# Changing a minibinder's side chains against a YokE-like PH domain protein

The target is a YokE-like PH domain-containing protein from Steroidobacteraceae.

Target sequence: MSDWPHSVIQAAVLQYIRSHLKQSDWSFTQLGVVHDALARVIQLNPGELCVVSCFIDGQRWYVMTTTRVFGIYRGTRFEFSPLHVRKCIWGDFKQEGRVQIEVAEVQLIGGDKVTLAYEAGFASIAPIYYERFWHTRYPTLPRD

Starting binder: MSEEYKTAKEFVLANTAFIKAQGRKPTEDDVYPLKLAVMYLFPNLSKKEIKEQVKLIRKELKK

Here is the predicted structure of the unmutated complex.
Amino acid sequence: MSDWPHSVIQAAVLQYIRSHLKQSDWSFTQLGVVHDALARVIQLNPGELCVVSCFIDGQRWYVMTTTRVFGIYRGTRFEFSPLHVRKCIWGDFKQEGRVQIEVAEVQLIGGDKVTLAYEAGFASIAPIYYERFWHTRYPTLPRD
Amino acid sequence: MSEEYKTAKEFVLANTAFIKAQGRKPTEDDVYPLKLAVMYLFPNLSKKEIKEQVKLIRKELKK
């Protein structure tokens, strides 16, 4: 469990992401709120706050919160703690291949792998810097 | 109830106390996340005012 209050985590991560933004006219990605398409069908735990959410369609979405990342990729539900992420491989996040949607491979401590889809281009700053925060900015992270 | 704080000082005092209550010794690594949160929650603070809050954070964590 995190040593900080959820409100502190949310504010810190959002500020970290925001400090790297150039624009925010994104198609699928929202900051600080659960995406409208998901708001009535997912439920956060008590105190849990959304940091990034992305809804591409019913088979490709994620929510990144103050405690976990969860979603669906092509019928497979996933859920993991950002504290348990060993490495992420983001692919063509800058859209050099002109794709609007890219796929990431999240490698977990213990060897499991998770695939998720995300919005490429400027919007990729949101999930990339969310993950980066937990690796570089969150003090005293337990590395199980 | 909303967890809004009226001032950055009020926010810093409450959250440094919370961190100190976690059963571990606070370190310099606790400073940056609190600085970021202050910047996010109180966006009208000047650069000078943010520096003063960071000094307060360090002082309170050392107590």

All structures and binding outcomes here are computer predictions, with nothing measured in the lab.

## 1. M39S

Binder Met39, in helix 2, rests against target Gln15. Serine is computed to be unfavorable, so methionine stays. Ser39 still reaches Gln15, but probably buries less of it.

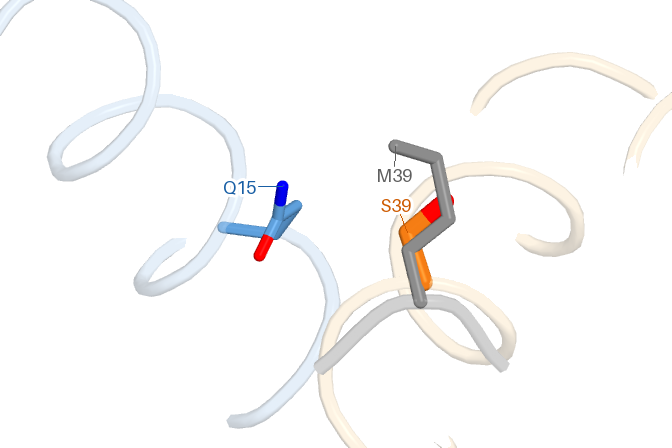
M39S beside target Gln15, with the old side chain gray, the new one orange and the target's residues blue. Throughout, dashed lines are the polar contacts of just the one model drawn; the discussion ignores those that don't recur across predictions.

## 2. P33I

Binder Pro33, in helix 2, touches target Trp4 and Pro139. Predicted binding is stronger with isoleucine, which is carried forward. Ile33 meets target Trp4 and Tyr138, and binder Leu34 also settles against Trp4. A larger hydrophobic group plausibly suits these aromatic rings, and removing proline may steady the helix.

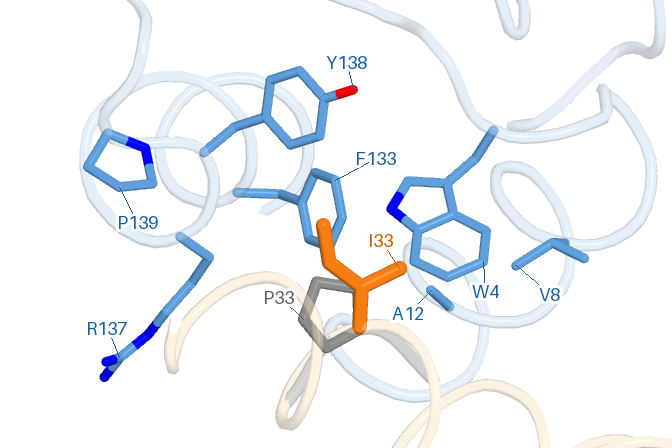
P33I among target Trp4, Tyr138 and Pro139.

## 3. D30W+A37V

In binder helix 2, Asp30 hydrogen-bonds to target Trp4, while Ala37 grazes target Val8, Ala11 and Ala12. The pair is expected to hurt badly and is dropped. The binder docks differently, with Trp30 on target Arg137 and Val37 on target Trp4 and Val8. The lost hydrogen bond or the added bulk could be responsible.

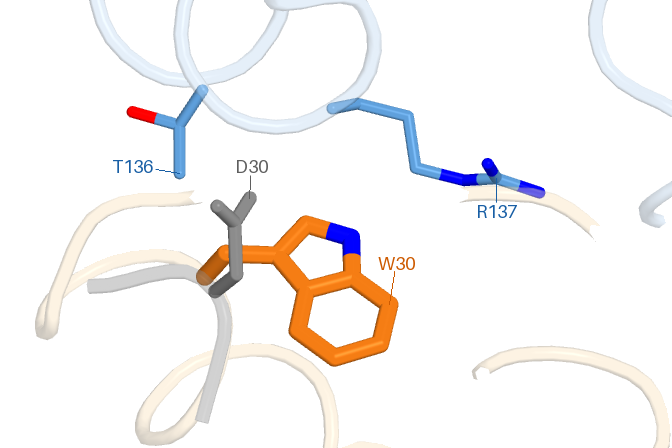
D30W near target Thr136 and Arg137, with the old binder overlaid on the new pose.

## 4. F18W+Y32Q

Binder Phe18, in helix 1, lies against target Pro5, and Tyr32, in helix 2, against target Arg137. This candidate is predicted to bind more tightly, and both changes stay. Trp18 keeps the Pro5 contact and hydrogen-bonds to the backbone of target Asp3, which phenylalanine's ring cannot do. Gln32 makes no lasting contact.

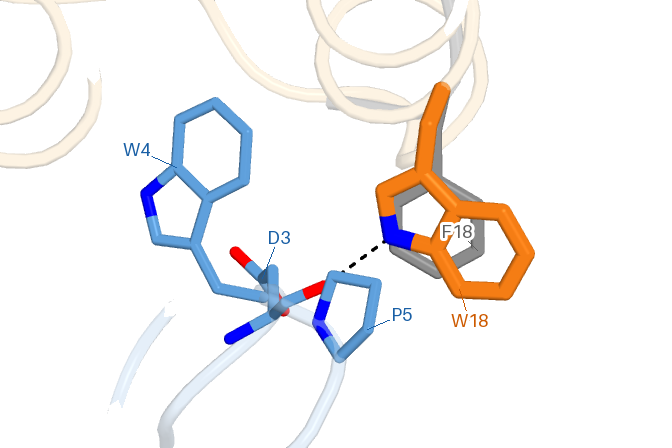
F18W beside target Asp3, Trp4 and Pro5.

## 5. Q32Y+K62R

Neither binder Gln32 nor Lys62, in helix 3, engages the target consistently. Predicted binding is about the same, and neither change is kept. Tyr32 regains target Arg137, while Arg62 stays free. That restored contact seems to matter little, hinting that the previous gain comes from Trp18.

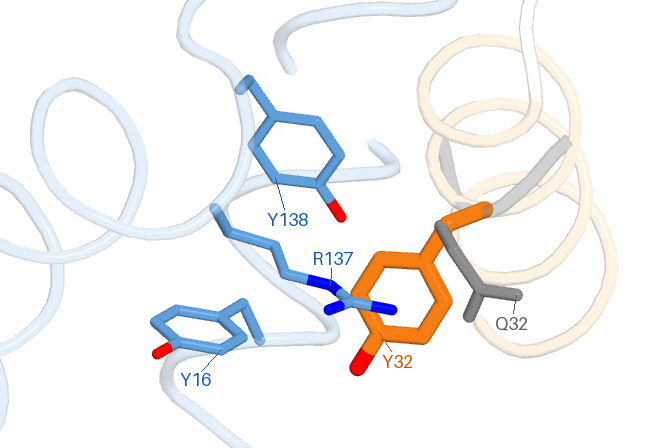
Q32Y near target Tyr16, Arg137 and Tyr138.

## 6. L36R+L41A

In binder helix 2, Leu36 nestles against target Ala12, Gln15 and Tyr16, and Leu41 against target Ala11. These changes are predicted to destabilize the complex, so both leucines remain. Arg36 keeps the same neighbors and adds a hydrogen bond to Gln15, but Ala41 loses contact. The bond may not repay the lost hydrophobic packing.

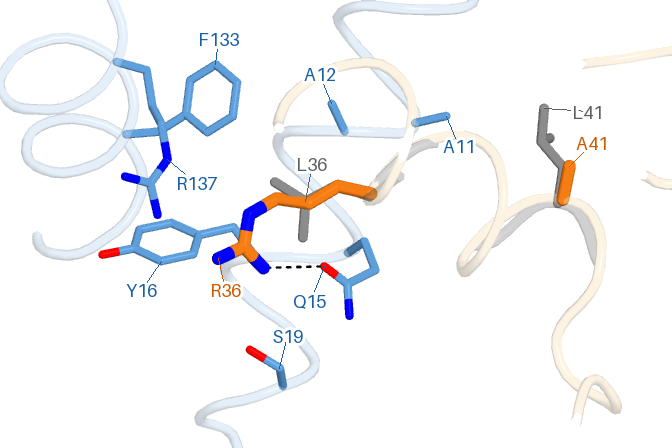
L36R+L41A facing target Ala11, Ala12, Gln15 and Tyr16.

## 7. N15L+Q22Y

In binder helix 1, Asn15 brushes target Trp4, Pro5 and Val8, and Gln22 touches target Asp3. Predicted binding is much weaker, and the pair is discarded. The binder shifts, leaving neither new side chain in steady contact. Which change causes this is unclear.

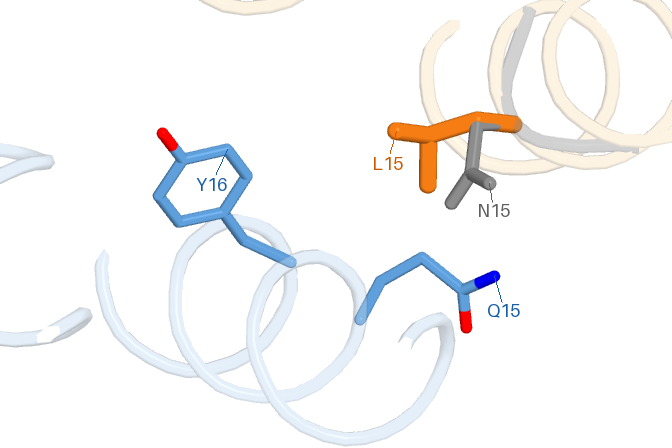
N15L with target Gln15 and Tyr16, the old binder superimposed on the new pose.

## 8. W18L+Y40S

Binder Trp18 engages target Asp3 and Pro5, while Tyr40, in helix 2, spans target Ala11, Leu14, Gln15 and Arg18. The candidate is predicted to bind more weakly and is set aside. Leu18 keeps Pro5 but loses the Asp3 hydrogen bond. Ser40 reaches only Ala11, hydrogen-bonding to its backbone. Either position could account for the decline.

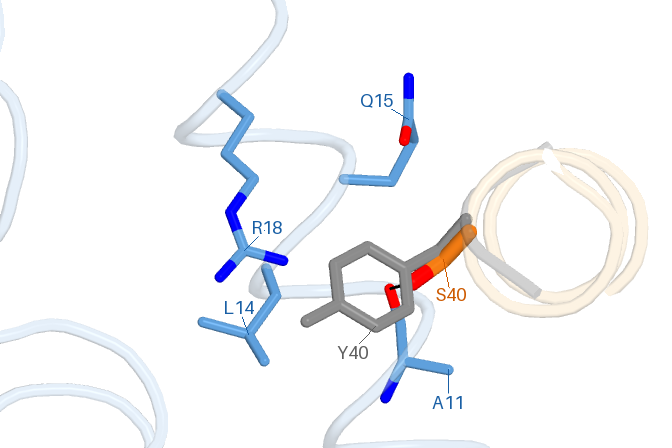
Y40S against target Ala11, Leu14, Gln15 and Arg18.

## 9. R24Q+L36Q

Binder Arg24, in a loop, forms a salt bridge with target Asp3, and Leu36 covers target Ala12, Gln15 and Tyr16. Two glutamines are computed to be strongly unfavorable and are not kept. Gln24 only skims target Met1 and Ser2, while Gln36 loses Tyr16. Giving up a charge pair and hydrophobic packing together is the likely cost.

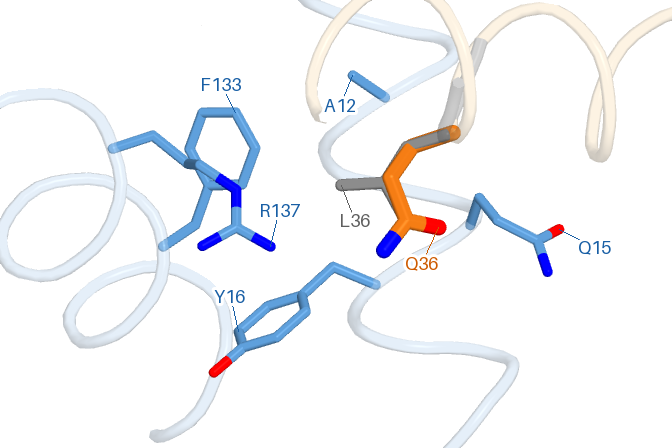
L36Q among target Ala12, Gln15 and Tyr16.

## 10. R24H+M39F

Binder Arg24 pairs with target Asp3, and Met39 contacts target Gln15. Replacing them is expected to hurt, so the best design so far stands. His24 hydrogen-bonds to Asp3, and Phe39 still meets Gln15. Mostly neutral histidine is probably a poorer partner for aspartate, though phenylalanine may contribute.

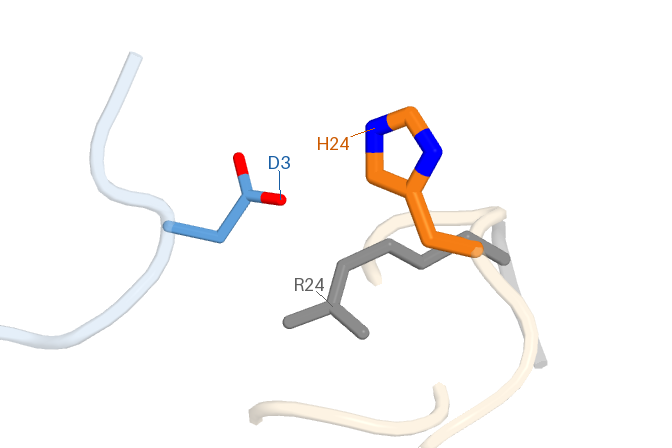
R24H beside target Asp3.

## 11. R24Y+D29E+D30F

Binder Arg24 and Asp30 hold target Asp3 and Trp4 respectively, while Asp29, in helix 2, lightly touches target Arg137 and Pro139. The trio is predicted to destabilize the complex greatly and is dropped. Tyr24 grazes target Ser2, Glu29 reaches target Thr140, and Phe30 leans on Trp4. Both the salt bridge and the Trp4 hydrogen bond disappear, plausibly explaining the result.

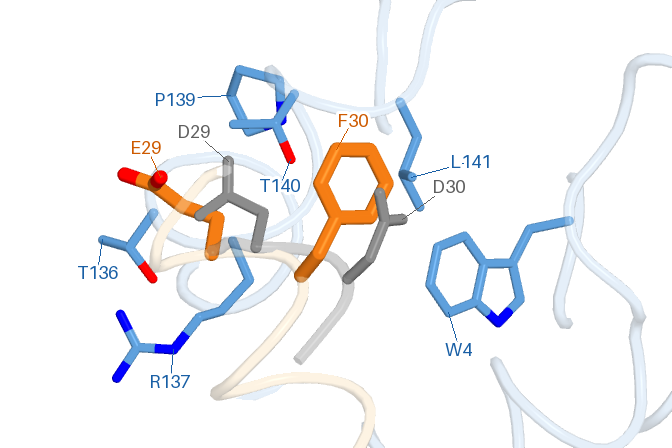
D29E+D30F near target Trp4, Arg137, Pro139 and Thr140.

## 12. D29R+Y40N+Q53L

Binder Asp29 skims target Arg137 and Pro139, and Tyr40 covers target Ala11, Leu14, Gln15 and Arg18. Gln53, in binder helix 3, has no regular target partner. The combination is computed to be favorable and becomes the best design so far.

Arg29 hydrogen-bonds to the backbone of target Phe133, Asn40 retains Ala11 and Gln15, and Leu53 stays off the target. Arginine's long reach and hydrogen-bond donors suit a backbone carbonyl, but its contribution cannot be separated from the others.

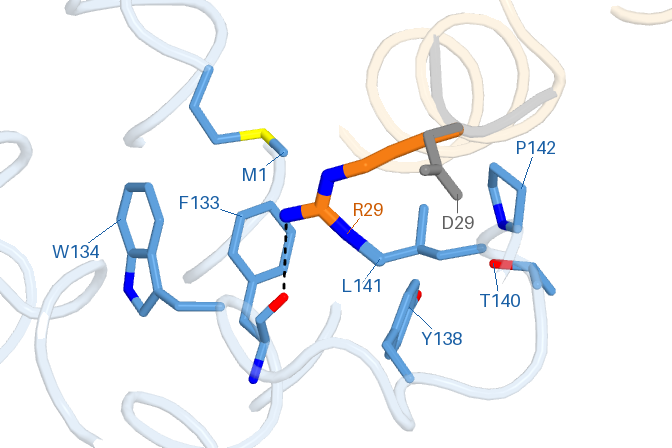
D29R near target Phe133, Trp134, Tyr138 and Thr140.

## 13. N15Y+R24V

Binder Asn15 sits at the edge of target Trp4, Pro5 and Val8, and Arg24 bridges to target Asp3. Weaker predicted binding rules this pair out. Tyr15 presses against all three neighbors, but the binder shifts and Val24 merely brushes target Ser2. The extra aromatic contact apparently cannot replace the salt bridge.

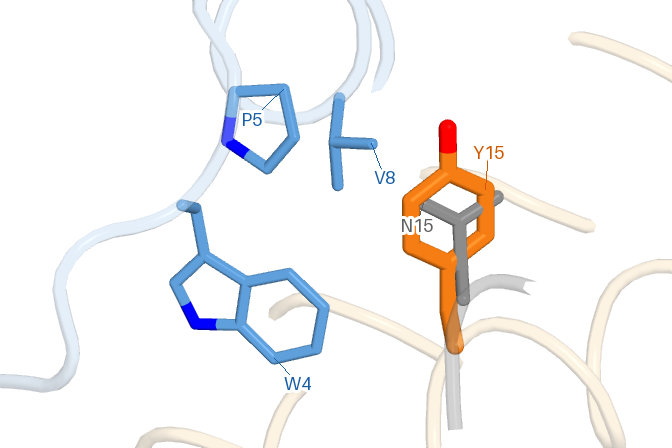
N15Y against target Trp4, Pro5 and Val8.

## 14. A37L+L41A

Binder Ala37 now fits against target Val8 and Ala12, with Leu41 on target Ala11. This candidate is predicted to bind far more weakly and is discarded. Leu37 keeps both neighbors, Ala41 loses its own, and the binder moves, separating its Trp18 from target Pro5 and its Asp30 from target Trp4. Both candidates that enlarge position 37 alter the docking, suggesting little spare room there.

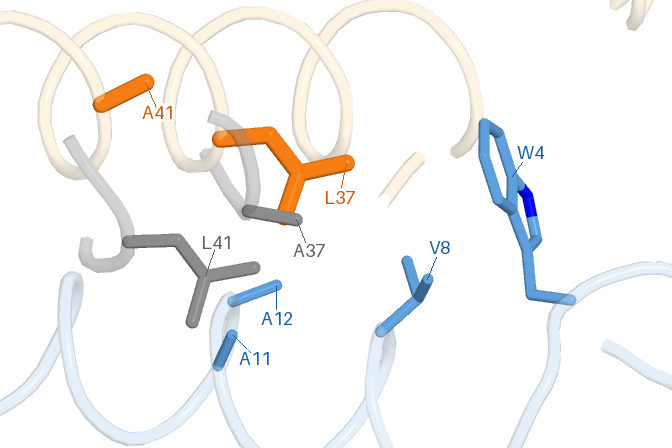
A37L+L41A facing target Trp4, Val8, Ala11 and Ala12.

## 15. Q32T

Binder Gln32 has no persistent target contact. Threonine is computed to be roughly neutral, so glutamine stays. Thr32 only just reaches target Tyr138. Together with the tyrosine result, this suggests a tolerant, peripheral position.

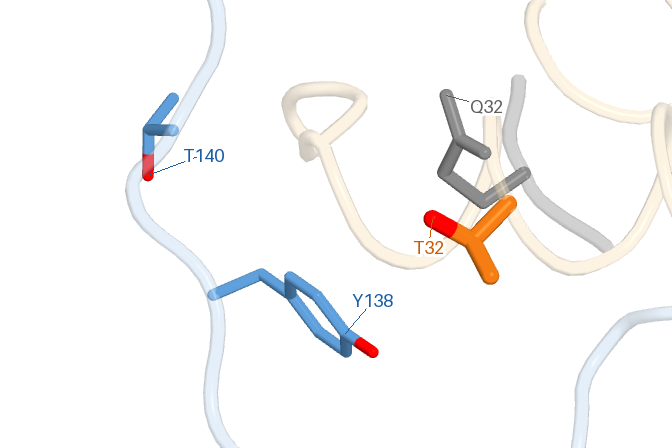
Q32T near target Tyr138 and Thr140.

## 16. F11M+L36W

Binder Phe11, in helix 1, grazes target Val8, while Leu36 contacts target Ala12, Gln15 and Tyr16. The changes are expected to hurt and are left behind. Met11 still grazes Val8, and Trp36 adds target Phe133 to leucine's partners. The contacts alone do not explain the loss.

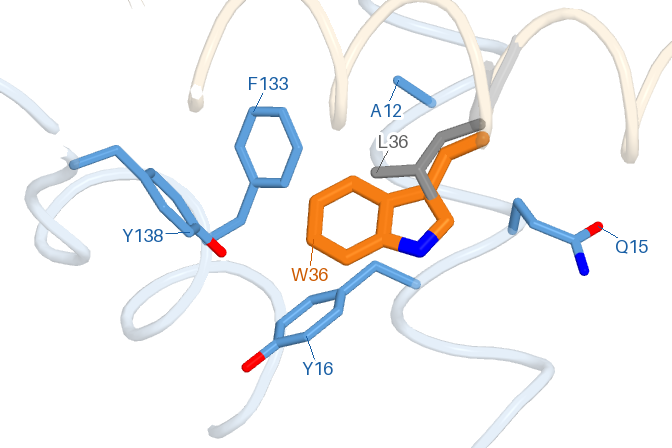
L36W among target Ala12, Gln15, Tyr16 and Phe133.

## 17. L36V+N40V

Binder Leu36 lies on target Ala12, Gln15 and Tyr16, and Asn40 on target Ala11 and Gln15. With two valines, predicted binding is far weaker, and neither is kept. The docking is too uncertain to assign contacts. Two beta-branched residues one turn apart might weaken helix 2, but that is speculation.

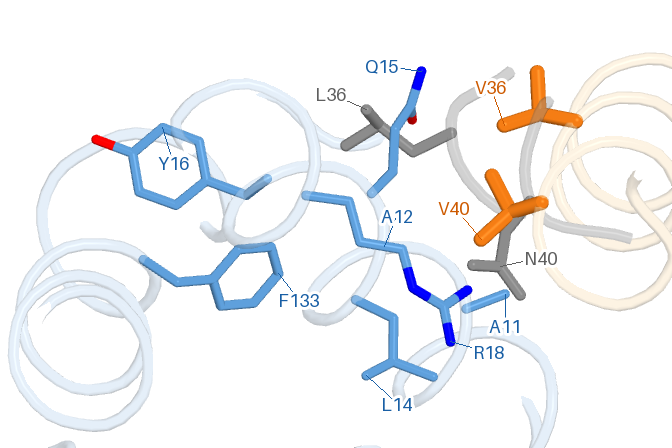
L36V+N40V with target Ala11, Ala12, Gln15 and Tyr16.

## 18. W18M+L34M

Binder Trp18 now touches only target Pro5, and Leu34, in helix 2, touches target Trp4. The methionines are predicted to destabilize the complex and are not adopted. Both keep the same partners, so the contacts offer no clear cause. Flexible methionine may simply fit these rings less snugly.

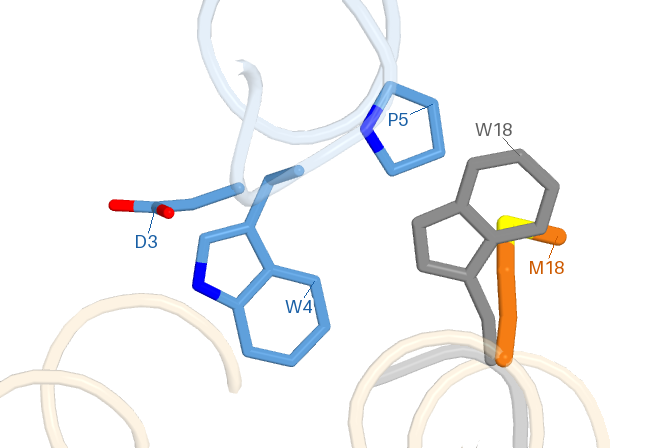
W18M beside target Asp3, Trp4 and Pro5.

## What this target wants from a binder

The best design overall is candidate 12, carrying F18W+D29R+Y32Q+P33I+Y40N+Q53L. It is predicted to bind far more tightly than the start, with a confidently modelled interface.

Final binder: MSEEYKTAKEFVLANTAWIKAQGRKPTERDVQILKLAVMNLFPNLSKKEIKELVKLIRKELKK

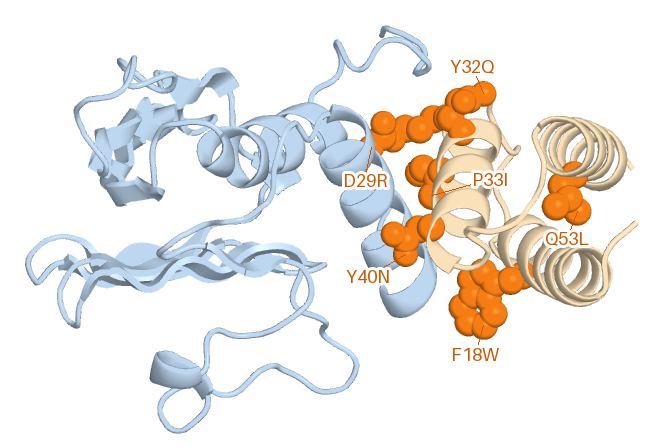
The final complex, with the target pale blue, the binder pale orange and side chains that differ from the start as orange spheres.

Around target Asp3, Trp4 and Pro5, the predictions favor polar anchors beside hydrophobic packing. Binder Arg24 supplies the salt bridge and Asp30 the hydrogen bond to Trp4, while Trp18, Ile19, Ile33 and Leu34 provide nonpolar surface. Every candidate replacing Arg24 or Asp30 has weaker predicted binding, although each also carries other changes.

Along the target helix from Val8 to Tyr16, they favor a binder with leucine at 36, small alanine at 37, methionine at 39 and leucine at 41. Binder Asn40 is compatible with this surface, and Arg29 offers a donor to the backbone of target Phe133. Binder position 32 appears to accept varied side chains.

The predictions argue against removing the polar anchors, enlarging binder position 37, shortening 39 or 41, or swapping Leu36 for something polar, bulkier or beta-branched. Most of these preferences rest on combined changes, so they are inferences. Extra contacts alone are a poor guide, since several candidates gain them and still have weaker predicted binding.